Designing a minibinder against S-adenosylmethionine decarboxylase

A tryptophan, the only one in its chain, lies among the beta strands that form our binding site. The target is S-adenosylmethionine decarboxylase from a bacterium of the candidate phyla, and the binder is a helical protein of 78 residues. All structures and binding effects here are computed, and none has been measured.

Target sequence: MKITTVSFLFSEGEHDLLNDKQAVHDLLHDIVKVANLTPLDYSVHAFEPQGLSATLILSESHIALHTWPEDGTGYVLLSSCMQPDENFIPAASDLIQKAFRASVNTAKELV

Starting binder: SDEEKYAAIAYYTLFDLFEMFPEIKESFAENGIPEEDLEEVAASKEGRRRALSLLEEQYEKEGKDPHIEAGIRVHRRQ

Predicted structure:
């Protein structure tokens, strides 16, 4: 069994959206739906004065998201047994960009 | 609790960095933190501080990779 990790760095996100727990929750679930994975347990932590870290545990994997509203940046990591097809990275990047009005600068897959 | 959330954040961040950067995984093992110990290391403030120090060292060695930098930013928020 092989684990594939996909990492997304994004910037220029809107401050209020990056600090919005509902926006973060919905984004993680949307990405997992695109990946055709099953969410099991969601957790989110809000830092002072701002910024969120969220983890969504999946059946044999996880996805995490971290935001820094102070400079409009963030970081999404998915580690799973799913082997992304050619459409996954563009689709997940589009979801991130729409959720935060952001730009995905780097997407990296390690096989 | 906050400590449980910090432990989970640290564990998954380190796990993913090990997958993305085999050199980090090897360096941690050489410094007494093999992958099988990650859960224990992530669970304590001292372990997380030790991990941060090693990540900062690897960031310099790896050409200041932005994915390593992002992982460091996650660990520093504790």
């Amino acid at each position: 069994m092989k684990i594939t990790t996909v990492s997304f760095l994004f910037s220029e996100g809107e401050h209020d959206l990056l600090n919005d727990k509902q926006a973060v929750h919905d984004l993680l679930h949307d990405i997992v739906k695109v990946a055709n994975l099953t969410p099991l347990d969601y957790s989110v932590h809000a830092f002072e004065p701002q910024g969120l870290s969220a983890t969504l545990i999946l059946s044999e994997s996880h996805i995490a998201l971290h935001t820094w509203p102070e400079d409009g940046t963030g970081y999404v990591l998915l580690s799973s047994c799913m082997q992304p097809d050619e459409n996954f990275i563009p689709a997940a990047s589009d979801l991130i960009q729409k959720a935060f009005r952001a730009s995905v600068n780097t997407a990296k897959e390690l096989v | 609790s906050d400590e449980e959330k910090y432990a989970a954040i640290a564990y998954y961040t380190l796990f993913d960095l090990f997958e993305m950067f085999p050199e980090i995984k090897e360096s941690f093992a050489e410094n007494g933190i093999p992958e099988e110990d990650l859960e224990e290391v992530a669970a304590s403030k001292e372990g997380r501080r030790r991990a941060l120090s090693l990540l900062e060292e690897q960031y310099e060695k790896e050409g200041k990779d932005p994915h390593i930098e992002a992982g460091i930013r996650v660990h520093r928020r504790q």

Each design is built on the template, meaning the best binder so far, and compared with it. Substitutions are always in the binder.

Problem. In helix 1, I9 rests on the target's S53, while D16 hydrogen-bonds to its H62 and S79. In helix 5, P66 lies against target L9. Is I9V+D16Y+P66V bad news for predicted binding?

Solution. Yes, very bad, and the template stays. No reliable binding arrangement emerges. Tyrosine may be too large for the aspartate's place, but any of the three substitutions could be responsible.

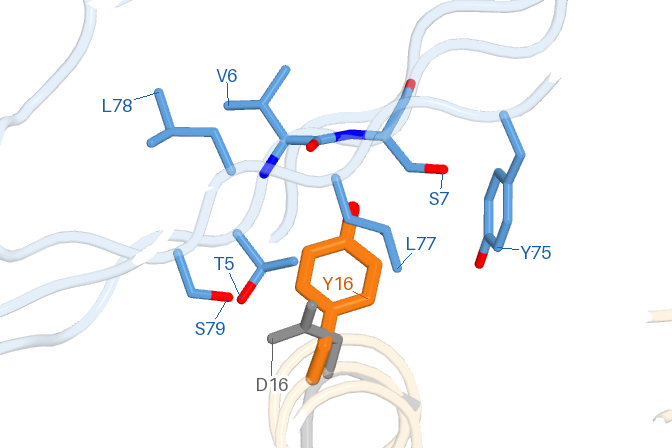
D16Y is laid onto the earlier pose near target T5, L77 and S79, with the old side chain gray, the new one orange and target residues blue. Dashes in these pictures mark polar contacts in a single prediction; a bond that most other predictions lack is treated as absent in the text.

Problem. Besides D16 and its hydrogen bonds, consider E19 in helix 1, which grazes target I3, T5 and L110, and G71 in helix 5, which grazes target Y75. Which is predicted to bind more strongly, D16K+E19I+G71Y or the template?

Solution. The template, by far. The design cannot be placed with confidence. Charge reversal at 16 and bulk at 71 are both suspects.

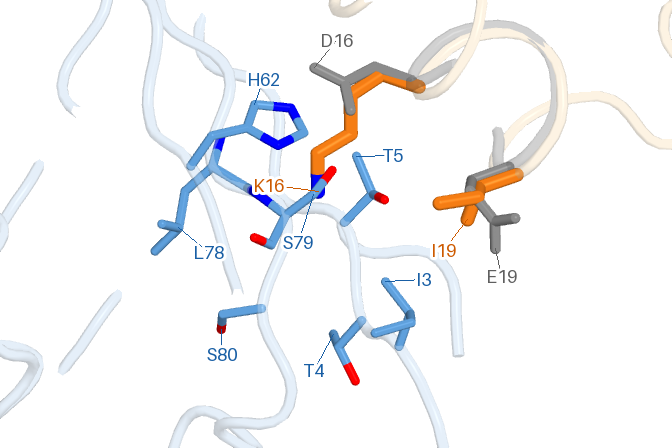
D16K and E19I are overlaid on the earlier pose, near target I3, T5, H62 and S79.

Problem. Y12 in helix 1 covers the target's T55, I57 and H62. Would you classify Y12D as enhancing, reducing or neutral for predicted affinity?

Solution. Neutral, so it is not kept. D12 only brushes target T55 and H62, and binder H67 loses its backbone hydrogen bond to target Y75. The ring seems dispensable, though the contacts do not explain why.

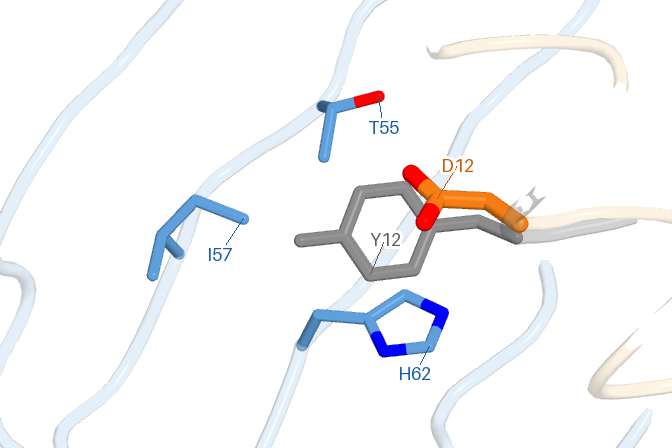
Y12D is shown with target T55, I57 and H62.

Problem. F21, in a binder loop, just reaches target K108 and L110. May I ask whether F21Y is bad news for modelled binding?

Solution. It is neither good nor bad, and the template stands. Y21 hydrogen-bonds to target K108, but such a bond may gain little over bonding to water.

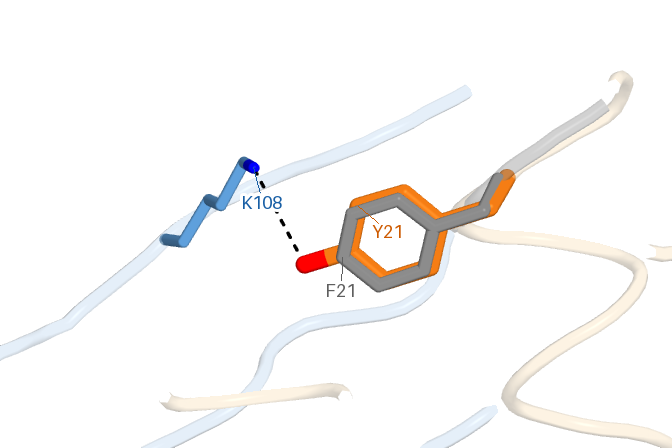
F21Y appears beside target K108.

Problem. Along with its hydrogen bonds to target H62 and S79, D16 presses against target T5 and L77. Rank D16G against the template: which is expected to bind more strongly?

Solution. Neither; they look equivalent, and aspartate stays. G16 makes only faint contact, and binder H67 loses its backbone bond to target Y75. However, binder F15 now meets target S79 and binder V74 meets target Y75, which may compensate.

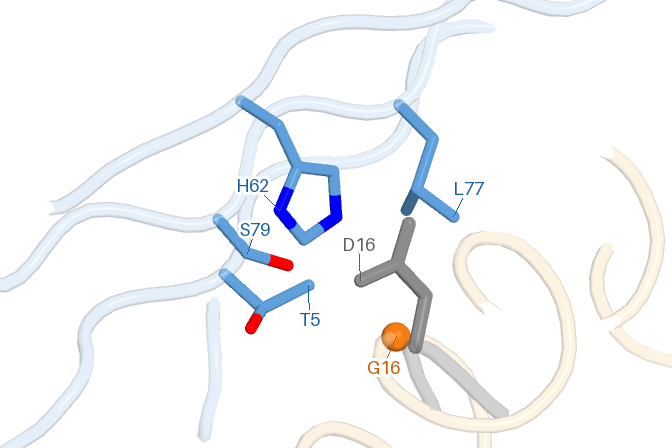
D16G is shown among target T5, H62, L77 and S79.

Problem. R73 in helix 5 lies on the target's tryptophan, W68, forms a salt bridge with its D71 and hydrogen-bonds to its T73. Is R73Y enhancing, reducing or neutral for computed affinity?

Solution. Strongly reducing, and it is discarded. No dependable complex results. Arginine combines a long packing surface with a positively charged tip, which tyrosine probably cannot imitate.

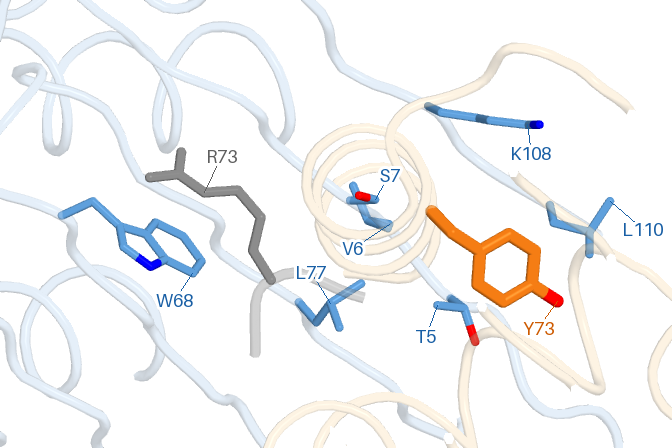
R73Y is laid onto the earlier pose, with target S7, W68, L77 and K108.

Problem. In helix 5, P66 touches target L9, and V74 touches target H66 and W68. H67 hydrogen-bonds to target S7 and, through the backbone, Y75, while resting against target L9, T106 and K108. Is P66D+H67I+V74A bad news for predicted binding?

Solution. Yes, and the template stays. D66 and A74 keep their partners, but I67 retains only target L9. Losing the histidine's bonds may outweigh new links from binder Y6 and R73 to target H45 and E70, though this design cannot isolate the cause.

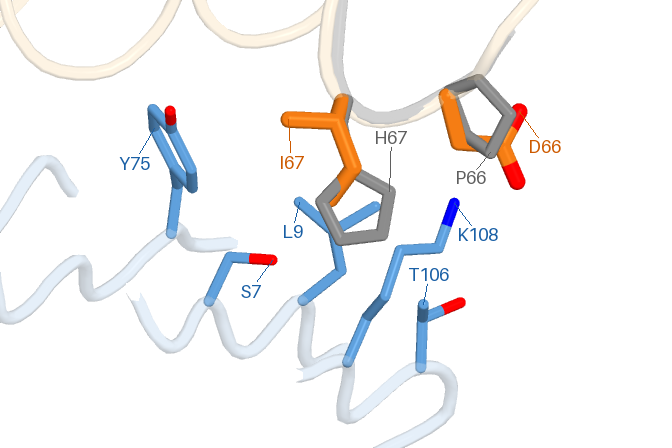
H67I and P66D are shown with target S7, L9, Y75, T106 and K108.

Problem. E19 sits at the rim, in faint contact with target I3, T5 and L110. Which is predicted to bind more strongly, E19Q or the template?

Solution. E19Q appears stronger and becomes the template. Q19 still only skims the target, at T5, L110 and V111, so the contacts explain little. Removing a negative charge near nonpolar side chains and the chain's end may help.

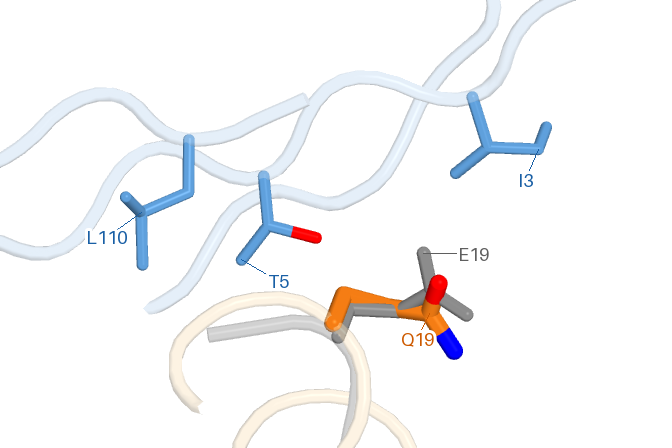
E19Q appears near target I3, T5 and L110.

Problem. Along helix 1, A8 has no lasting contact, Y12 covers target T55, I57 and H62, and T13 grazes target H66. How would you classify the predicted effect of A8K+Y12L+T13N on affinity?

Solution. Enhancing, and all three enter the template. K8 forms a salt bridge with target D41 and lies against its I57. L12 keeps target T55 and H62, and N13 brushes target Y75. The new charge pair is a plausible cause, but the credit belongs to the group.

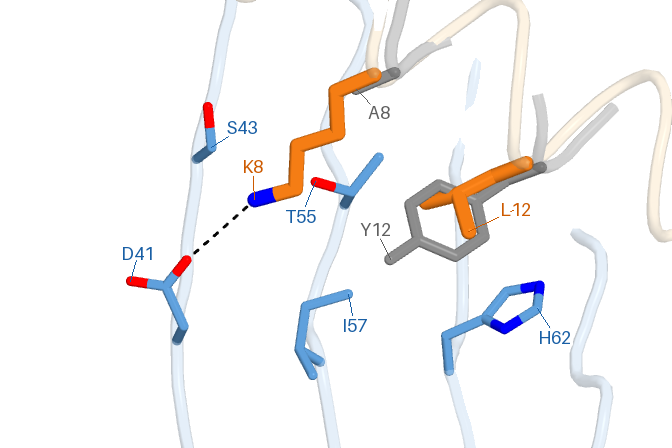
Y12L and A8K are shown with target D41, T55, I57 and H62.

Problem. K45, in helix 4, makes no sustained contact with the target. Is K45P bad news for computed binding?

Solution. Neither good nor bad, and it is not adopted. P45 also stays clear of the target, although binder Y6 loses contact with target F47. Proline can disrupt a helix, but any disturbance here seems to matter little to the interface.

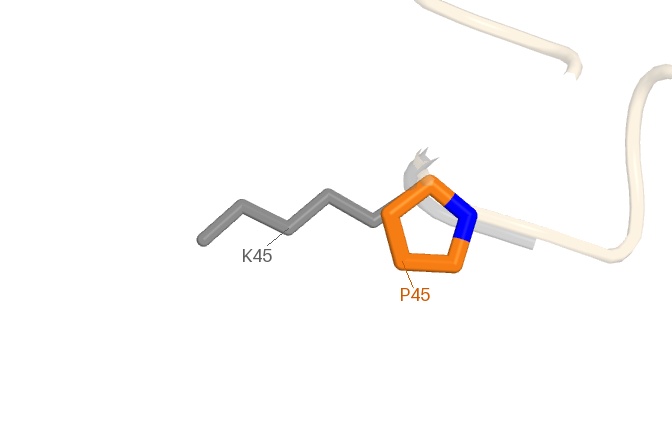
K45P is shown with no target residue close enough to draw.

Problem. G71 in helix 5 just reaches target Y75. Rank G71W against the template: which has the stronger modelled binding?

Solution. The template, by a wide margin. W71 still only grazes target Y75, while binder D2 and K5 let go of target H45, and K5 loses its bond to target V44. A large ring here may lever the binder out of position, which would also fit the design containing G71Y.

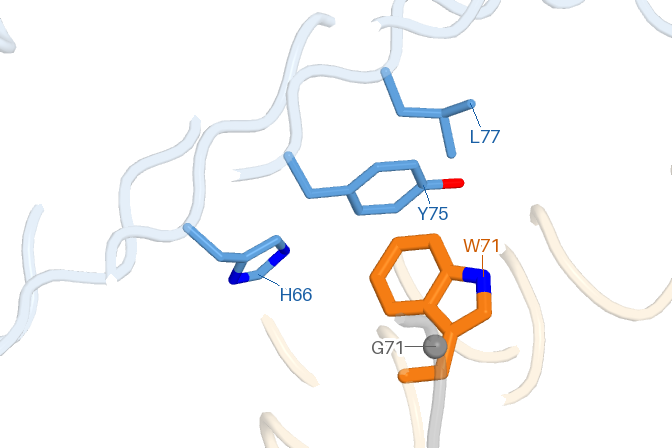
G71W appears with target H66, Y75 and L77.

Problem. K5 in helix 1 hydrogen-bonds to the backbone of target V44 and leans on its H45. Is K5Q predicted to enhance affinity, reduce it or leave it alone?

Solution. It is neutral, and lysine stays. Q5 keeps target H45 but loses the backbone bond. Binder K8 gains a hydrogen bond to target S43, perhaps an even trade.

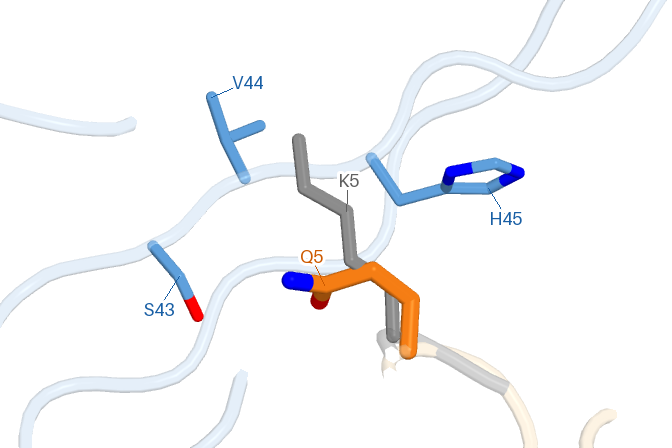
K5Q is shown beside target S43, V44 and H45.

Problem. H67 bonds to target S7 and Y75 and nestles against its L9 and K108. Would H67W be bad news for predicted binding?

Solution. Yes, so histidine stays. W67 spreads over target S7, F8, L9, Y75, T106 and K108, but both hydrogen bonds vanish. Binder F15 and D16 also lose packing against target H62, as does binder P66 against target L9. Broader coverage apparently cannot replace a compact polar fit.

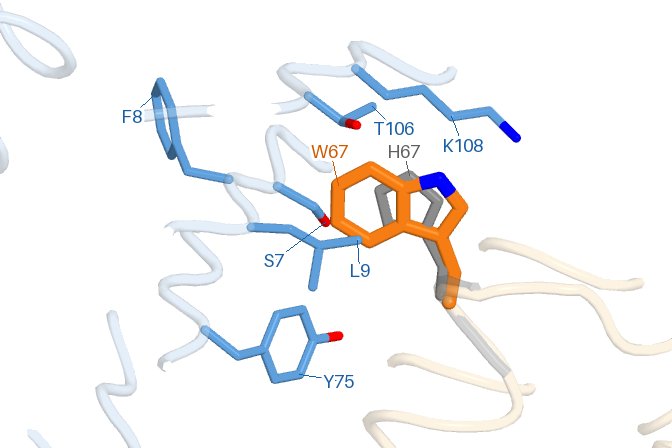
H67W is shown among target S7, F8, L9, Y75, T106 and K108.

Problem. K8 pairs with target D41, I9 rests on target S53, and H67 bonds to target S7 and Y75. Which is expected to bind more strongly, K8R+I9K+H67A or the template?

Solution. The template, by a long way. The design finds no trustworthy placement. Losing histidine would fit the other results at 67, though burying a charge at 9 could also be costly.

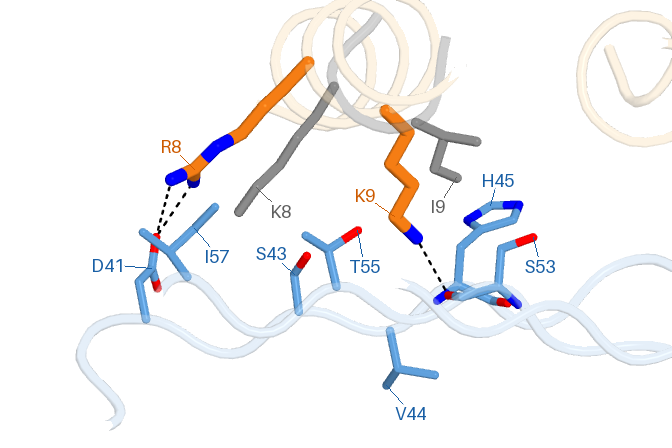
K8R and I9K appear with target D41, S43, S53 and I57.

Problem. In helix 1, D2 touches target H45, I9 touches target S53, and F15 lies on target I3 and H62. Is D2I+I9L+F15S enhancing, reducing or neutral for modelled affinity?

Solution. Sharply reducing, and it is dropped. None of the new residues holds a steady contact, and binder K5 and Y6 lose interactions with target V44, H45 and F47. Helix 1 seems to come unseated, though we cannot say which substitution does it.

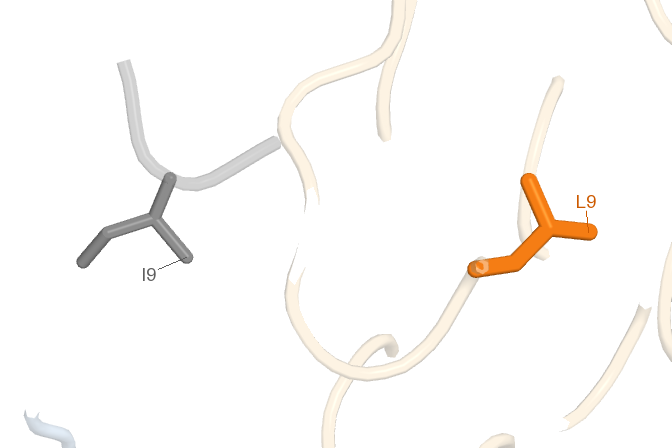
I9L is shown with the old binder laid onto the new pose and no target residue near enough to draw.

Problem. K5 holds target V44 and H45, L12 covers target T55 and H62, and D16 bonds to target H62 and S79. Is K5A+L12W+D16R bad news for computed binding?

Solution. Yes, very bad, and the template stands. A5 keeps only target H45, W12 meets target I57 and H62, and R16 turns to target Y75 and L77. Binder F15 and M20 lose their packing on target H62 and L77. Crowding is plausible: position 16 tolerates glycine, whereas every design with a large residue there, always alongside other substitutions, fares badly.

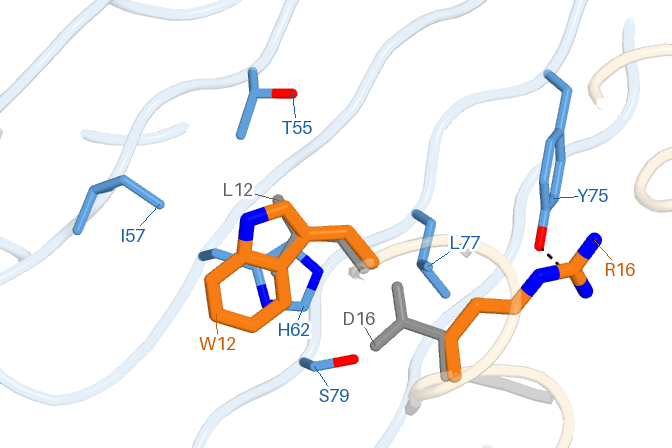
D16R and L12W are shown with target I57, H62, Y75, L77 and S79.

Problem. R77, in the loop after helix 5, lies against target F47 and W68 and hydrogen-bonds to target S53 and the backbone of L52 and T67. Rank R77I against the template: which is predicted to bind more strongly?

Solution. R77I appears stronger and is kept. I77 touches only target F47, and the binder shifts. Its D2 and K5 leave target H45, and K5 trades its bond to target V44 for packing on S43. Binder I9 gains target S43 and V44. The benefit may come from a nonpolar partner for the phenylalanine, from reseating helix 1, or both.

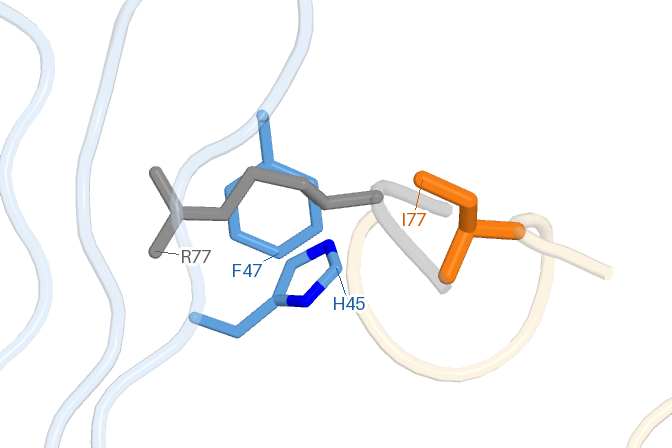
R77I is shown near target H45 and F47, with the old binder laid onto the new pose.

The best design overall carries A8K+Y12L+T13N+E19Q+R77I. It is predicted to bind far better than the starting binder, with a confidently modelled interface.

Final sequence: SDEEKYAKIAYLNLFDLFQMFPEIKESFAENGIPEEDLEEVAASKEGRRRALSLLEEQYEKEGKDPHIEAGIRVHRIQ

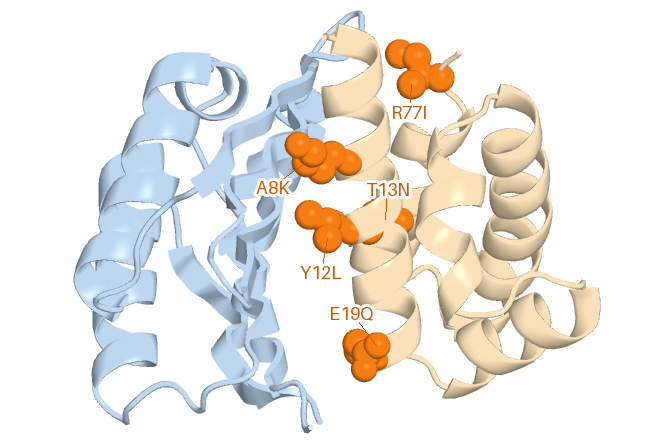
The final complex has the target in pale blue and the binder in pale orange, with side chains that differ from the start as orange spheres.

What, then, does this target want? The predictions favor two helices laid against its strands. On helix 1, they favor nonpolar residues: I9 over target S43, V44, S53 and T55, L12 over target T55, I57 and H62, and F15 against target H62. Flanking these are a lysine at 8, paired with target D41, and a neutral glutamine at 19. The evidence for positions 8, 9 and 15 comes only from combined substitutions, and position 12 also tolerates aspartate.

On helix 5, the predictions favor histidine at 67, bonded to target S7, and arginine at 73, which in the final pose lies on target F47 and W68 and bonds to the backbone of target L52 and T67. Just beyond, they prefer isoleucine to arginine at 77, against target F47.

They argue against a large ring at binder position 71, against replacing H67 or R73 with bulky aromatics and, less certainly, against large side chains at 16. An extra contact appears worth having only when both helices remain well seated.